Side-chain changes in a nanobody modelled against a bacterial DUF6916 protein

The target was a bacterial protein containing a DUF6916 domain, and the sequence used may represent only one domain of it. The binder was a nanobody (VHH) of 113 residues. Residues are numbered sequentially along each chain, not by an antibody scheme.

Target sequence: MALSESGDKVLETCTAETFQPLLDDLFTVAAGAGLGVPLRLVQVSRAQGSPAGGRAPFRLLFLGPLAPVLPQRTYPFSHPALEPFSIFIVPLGPSDGGMRYEAVFS

Starting nanobody: QVQLVESGGGLVQPGRSLRLSCAASGYDISYYGMAWYRQAPGKQRELVASISRRGSTYYADSVKGRFTISRDNGKNTVYLQMNSLKPEDTAVYYCNVAGRRYWGQGTQVTVSS

Computed backbone of the complex, before any changes:
Amino acid sequence: MALSESGDKVLETCTAETFQPLLDDLFTVAAGAGLGVPLRLVQVSRAQGSPAGGRAPFRLLFLGPLAPVLPQRTYPFSHPALEPFSIFIVPLGPSDGGMRYEAVFS
Amino acid sequence: QVQLVESGGGLVQPGRSLRLSCAASGYDISYYGMAWYRQAPGKQRELVASISRRGSTYYADSVKGRFTISRDNGKNTVYLQMNSLKPEDTAVYYCNVAGRRYWGQGTQVTVSS
């Protein structure tokens, strides 16, 4: 299975439980041109369950360096506990000495 | 080679307590989040509790208030204190680093009158 296919599979099957044990861990975000940007997972938030058979919505909040700011886009993420995958993230602005980013899964 | 060895399971009556231990070797758990999962027969494995490298905890709704996860980085060990056990808690319990795909044999917890 190719890395891109593995990343697609992770996104289709992941839940808040996938990321909860990874709280406070660093992910490496591939920002192009060989640049890896460390983002720390600082929050996993859940909505009420989705009994209609779909995945329950959840949200990840990451904290990264103040620079560079990653524009809103889908980026490859890596973490040793997960197969590589791509996540759409949105910068929310500086907080807590870093740049906040949000990824929403629905 | 990383090894995680679960212990402390057994057969107990409802309402009793057990304490599970997970000893790690070949791996310094102080750098990682740790979690307990369980799998009952015919069910999918589910996250029971997790503790981040910084000490933040999470509990599944079904165990909140009854179970406590803790870590002792000096002993390279993570624990699950399970109080007020119910028959629904019967499962094989596994510890794991951050949802990694490899699982040991786990430790059986059986709650039965």

The site on the target comprised a helical stretch bearing E17, Q20, P21 and L22, the adjoining L23, the strand residues D24, D25, R40 and R46, and a loop from H79 to E83. All structures and binding outcomes described here came from computational prediction, and none was measured. Each variant was built on the best design so far, the incumbent, and compared with it.

Given the change A98G in CDR3, the first variant was expected to surpass the starting design in binding the target. The binder's A98 had packed against target L22, whereas glycine only brushed T18, P21, L22, A81 and L82. Losing a methyl group may have let the loop settle between the target's helix and its H79 to E83 loop, or adopt a backbone shape that alanine disfavors. The variant became the incumbent.

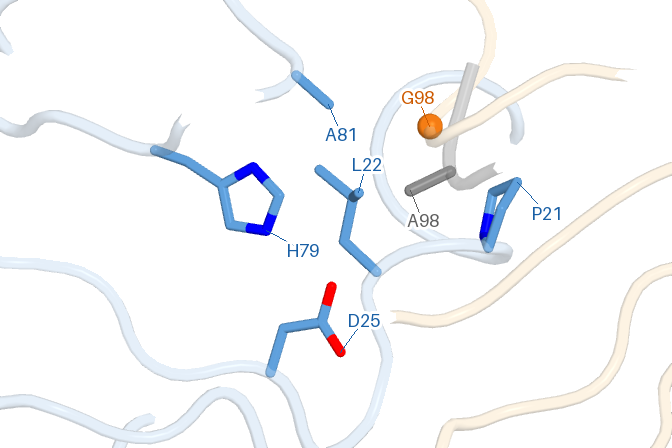
A98G, with the old side chain in gray, the new residue in orange and target P21, L22, D25, H79 and A81 in blue. In every panel, a dashed line is a polar contact in that particular model; the text counts only contacts that most of the models share.

When the binder underwent V97P, also in CDR3, its complex with the target was predicted to form more readily. Proline rested against target A81 just as valine had, but elsewhere the binder's Y32 gained packing against target D25. Because proline restricts the backbone, it may have held CDR3 in a shape that seated the neighboring CDR1 better. The change was carried forward.

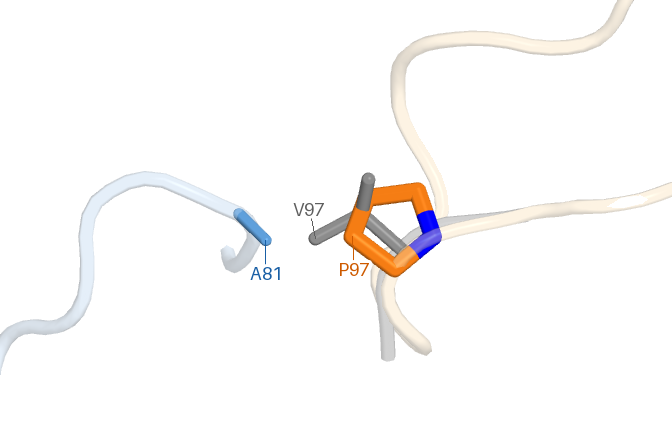
V97P beside target A81.

R101M in CDR3 gave what was likely a poorer binder than the incumbent. The binder's arginine had formed a salt bridge with target E83, and methionine instead lay against target A81. A small nonpolar contact apparently did not repay the loss of a charge pair, and R101 was retained.

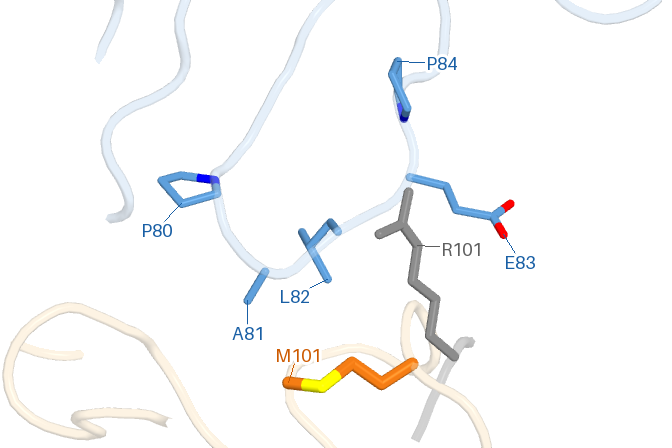
R101M with target P80, A81, L82, E83 and P84.

With Y58Q in CDR2, the variant was expected to fall far short of the incumbent in binding. The binder's tyrosine had packed against target Q20 and R46, and with glutamine the complex could not be modelled with confidence. Glutamine can form hydrogen bonds but lacks a broad, rigid face, so the ring was probably what these long polar side chains needed to lie against. Y58 stayed.

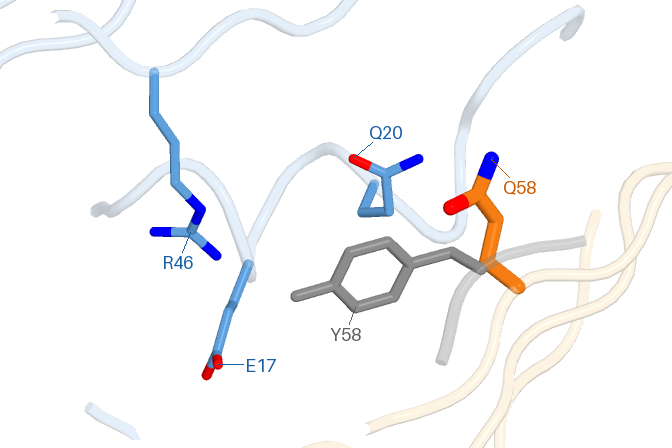
Y58Q with target E17, Q20 and R46.

After G33N in CDR1, the complex was predicted to form far less readily. The binder's G33 had made a backbone hydrogen bond to target D25, and the asparagine variant had no reliable placement on the target. Such a bond brings the main chain close to its partner, which may have left no room for a side chain. The incumbent stood.

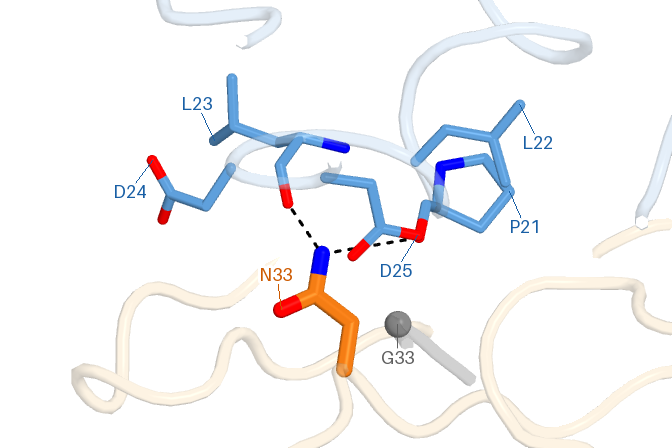
G33N with target residues P21 to D25.

R54Y in CDR2, together with R100S in CDR3, produced a likely better binder than the incumbent. The binder's R54 had packed against target D24 while lying near the like charge of target R40. Tyrosine kept the packing, removed that presumed repulsion and formed a hydrogen bond with R40. R100 had only grazed target A81, and serine made no consistent contact. Elsewhere, binder Y58 gained a hydrogen bond to target E17 and binder R101 came to pack against A81. Position 54 offered the clearer chemical explanation, but neither change was tested alone, so the gain belonged to the pair. Both were kept.

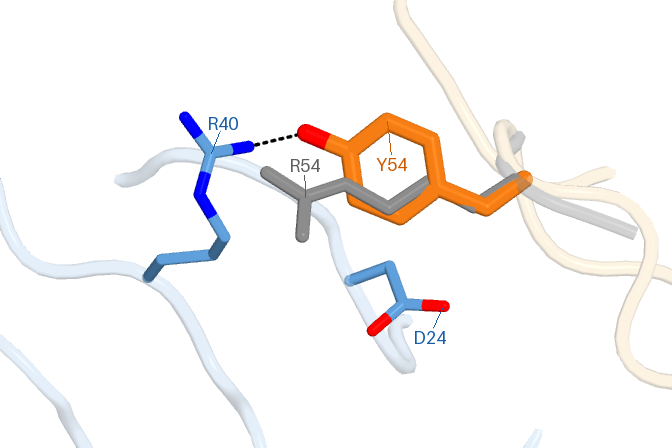
R54Y with target D24 and R40.

Given G98Y, the variant was expected to bind far less well than the incumbent. The binder's glycine had sat in light contact with target P21, L22, A81 and L82, and no trustworthy complex emerged with tyrosine. The ring was probably too large for the space between these two parts of the target, and the change was discarded.

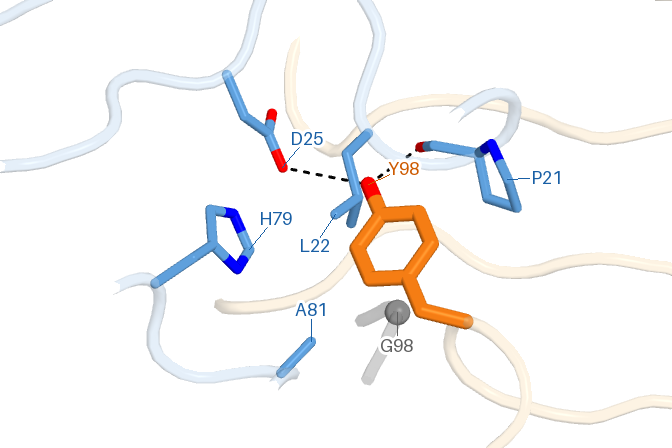
G98Y with target P21, L22, D25, H79 and A81.

When the binder underwent Y54D, the complex was predicted to form far less readily. The tyrosine had packed against target D24 and hydrogen-bonded to target R40, whereas the aspartate variant could not be placed with confidence. An acid might seem a natural partner for R40, but aspartate is short and would also bring a negative charge close to D24. Y54 was retained.

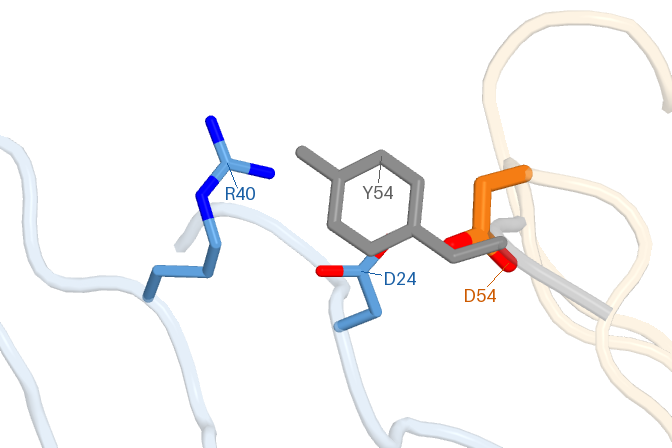
Y54D with target D24 and R40.

S52L in CDR2 yielded what was likely a much poorer binder. The binder's serine had nestled against target L23 and D24 and hydrogen-bonded to D24, and the leucine variant had no dependable pose. Leucine has no hydroxyl to offer and would presumably press nonpolar bulk against the acid. The incumbent was unchanged.

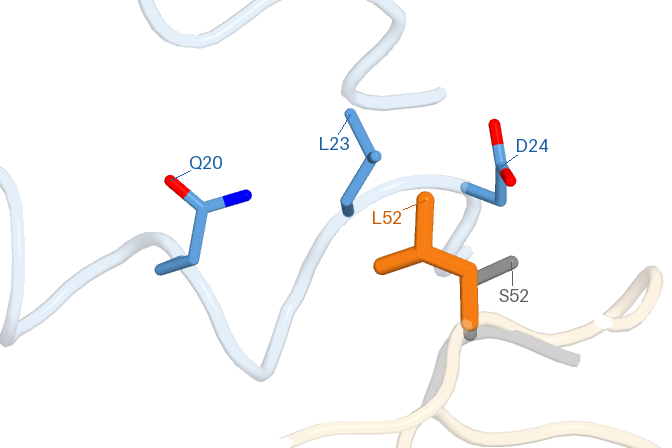
S52L laid onto the incumbent's pose, with target Q20, L23 and D24.

With G33L, the variant was expected to fall well below the incumbent in binding. In place of a complex with the glycine's backbone hydrogen bond to target D25, the prediction offered no convincing arrangement. Since a polar and a nonpolar side chain had fared alike, the likely obstacle was size or the loss of glycine's backbone freedom. G33 remained.

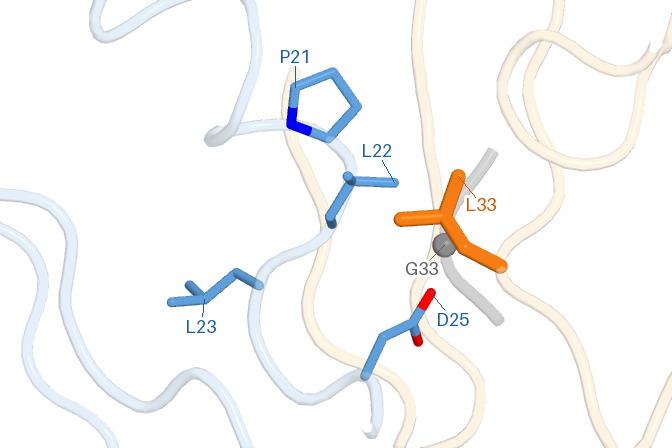
G33L with target P21, L22, L23 and D25.

After G98A, which restored the starting residue, the complex was predicted to form far less readily. Alanine packed against target P21 and L22, which glycine had only skimmed. However, binder Y58 lost its hydrogen bond to target E17, and binder R101 and Y102 both lost their packing against target A81. A single methyl group seemed enough to shift the binder, so that closer local contact came at a cost across the interface. Glycine was kept.

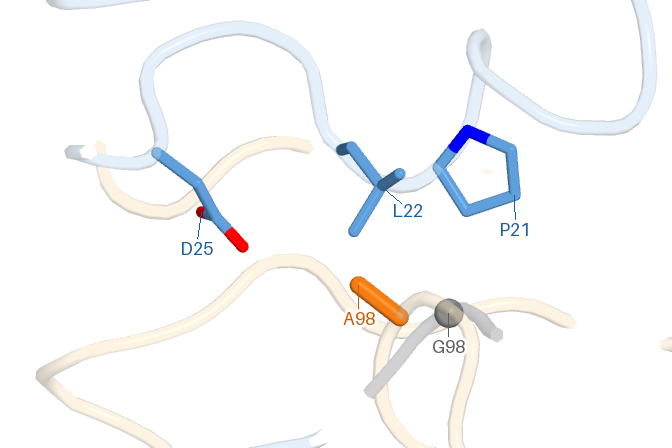
G98A with target P21, L22 and D25.

Y102W in CDR3 gave a likely better binder than the incumbent. The binder's tyrosine had packed against target A81 and hydrogen-bonded to the backbone of target P80. Tryptophan gave up that bond but packed against both residues. Binder S100 also gained packing against A81, while the Y58 bond to E17 and the R101 packing against A81 were lost. The larger ring may have covered the nonpolar proline and alanine well enough to outweigh these losses. This variant became the incumbent.

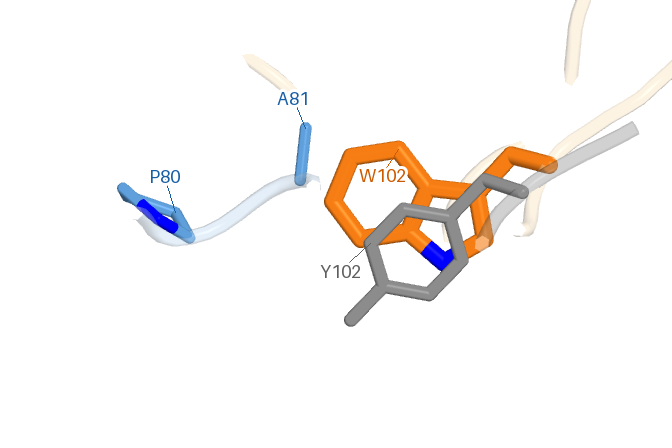
Y102W with target P80 and A81.

Given Y32N in CDR1 and S56N in CDR2, the variant was expected to fall short of the incumbent in binding. The binder's Y32 had packed against target D25, H79 and P80, all of which asparagine scarcely reached. At binder position 56, a faint contact with target L23 and D24 became a hydrogen bond to D24. The lost aromatic packing may have outweighed the new bond, although the two effects could not be separated. Neither change was kept.

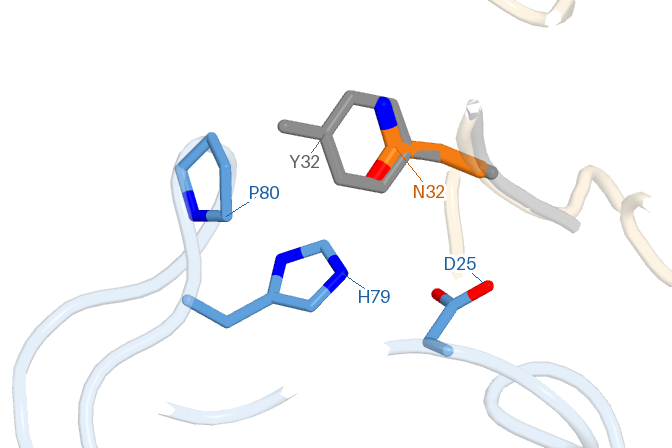
Y32N with target D25, H79 and P80.

When the binder underwent Y54H, the complex was predicted to form less readily. Histidine still packed against target D24 but lost both the packing and the hydrogen bond that tyrosine made with target R40. The penalty was milder than with aspartate, suggesting that a neutral ring suited the position but needed tyrosine's length and hydroxyl to engage R40. Y54 again stayed.

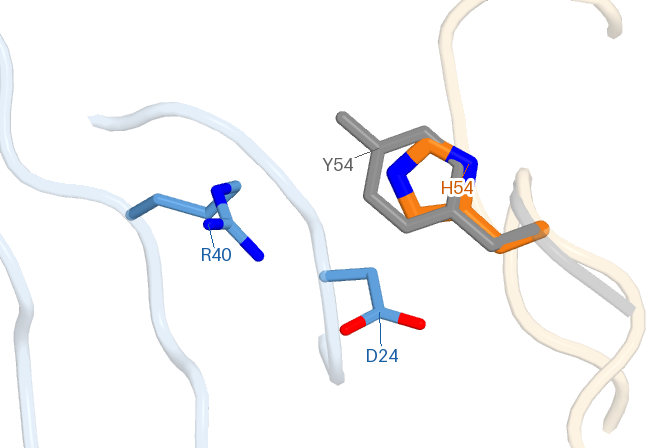
Y54H with target D24 and R40.

G98E produced what was likely a far poorer binder than the incumbent. The binder's glycine had lightly touched target P21, L22 and L82, and the glutamate variant found no reliable pose. It would have placed both bulk and charge among nonpolar residues where even alanine was disfavored. The change was dropped.

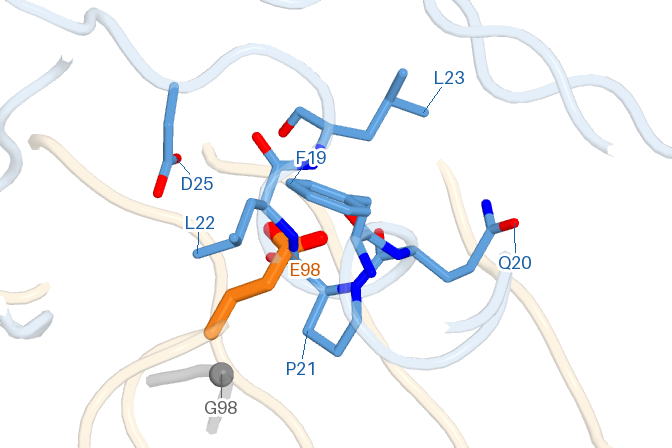
G98E laid onto the incumbent's pose, with target residues F19 to L23 and D25.

With Y32P and G98S together, the variant was expected to bind far less well than the incumbent, and the complex could not be confidently modelled. Proline removed the binder ring that had lain against target D25, H79 and P80, and may have distorted the backbone next to G33. Serine added a side chain where glycine had approached target P21, L22 and L82. Either could have been responsible, and neither was adopted.

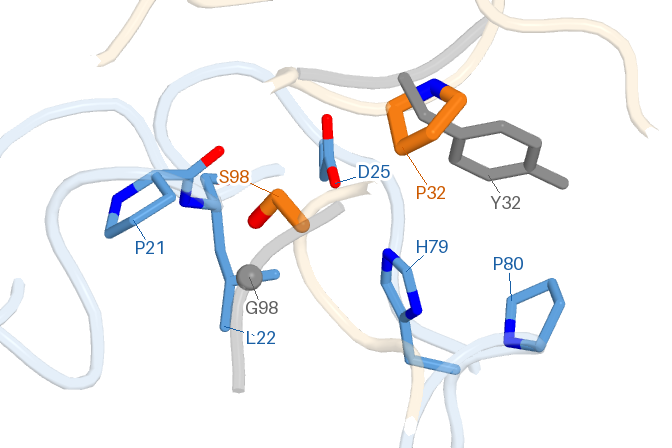
Y32P and G98S laid onto the incumbent's pose, with target P21, L22, D25, H79 and P80.

The best design overall was therefore the Y102W variant, which carried R54Y, V97P, A98G, R100S and Y102W. It was predicted to bind far better than the starting nanobody, and its interface was modelled with confidence.

Final nanobody: QVQLVESGGGLVQPGRSLRLSCAASGYDISYYGMAWYRQAPGKQRELVASISRYGSTYYADSVKGRFTISRDNGKNTVYLQMNSLKPEDTAVYYCNPGGSRWWGQGTQVTVSS

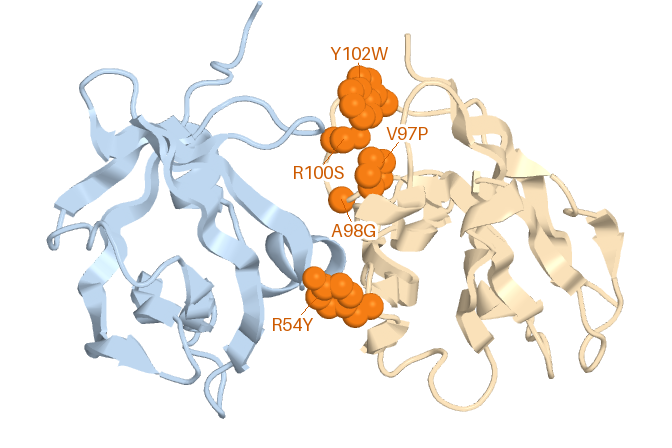
The whole final complex, with the target in pale blue, the binder in pale orange and the side chains that differ from the start as orange spheres.

Taken together, the predictions favored a binder with very small residues where it approached the target closely and aromatic rings around them. Glycine was preferred at binder position 33, whose backbone bonded to target D25, and at 98, facing target P21 and L22. A small hydrogen-bonding serine suited position 52 against target D24. Tyrosine was favored at 58 against target Q20 and R46, at 54 across target D24 and R40 and, less certainly, at 32 against target D25, H79 and P80. The target's P80 and A81 were best met by tryptophan at 102, with proline at 97, and its E83 by arginine at 101. Binder A35, L47 and S50 packed against target P21 but were never varied. The predictions argued against adding a side chain at 33 or 98, placing nonpolar bulk at 52 or an acid at 54, removing the ring at 58, and trading the salt bridge at 101 for a small nonpolar contact.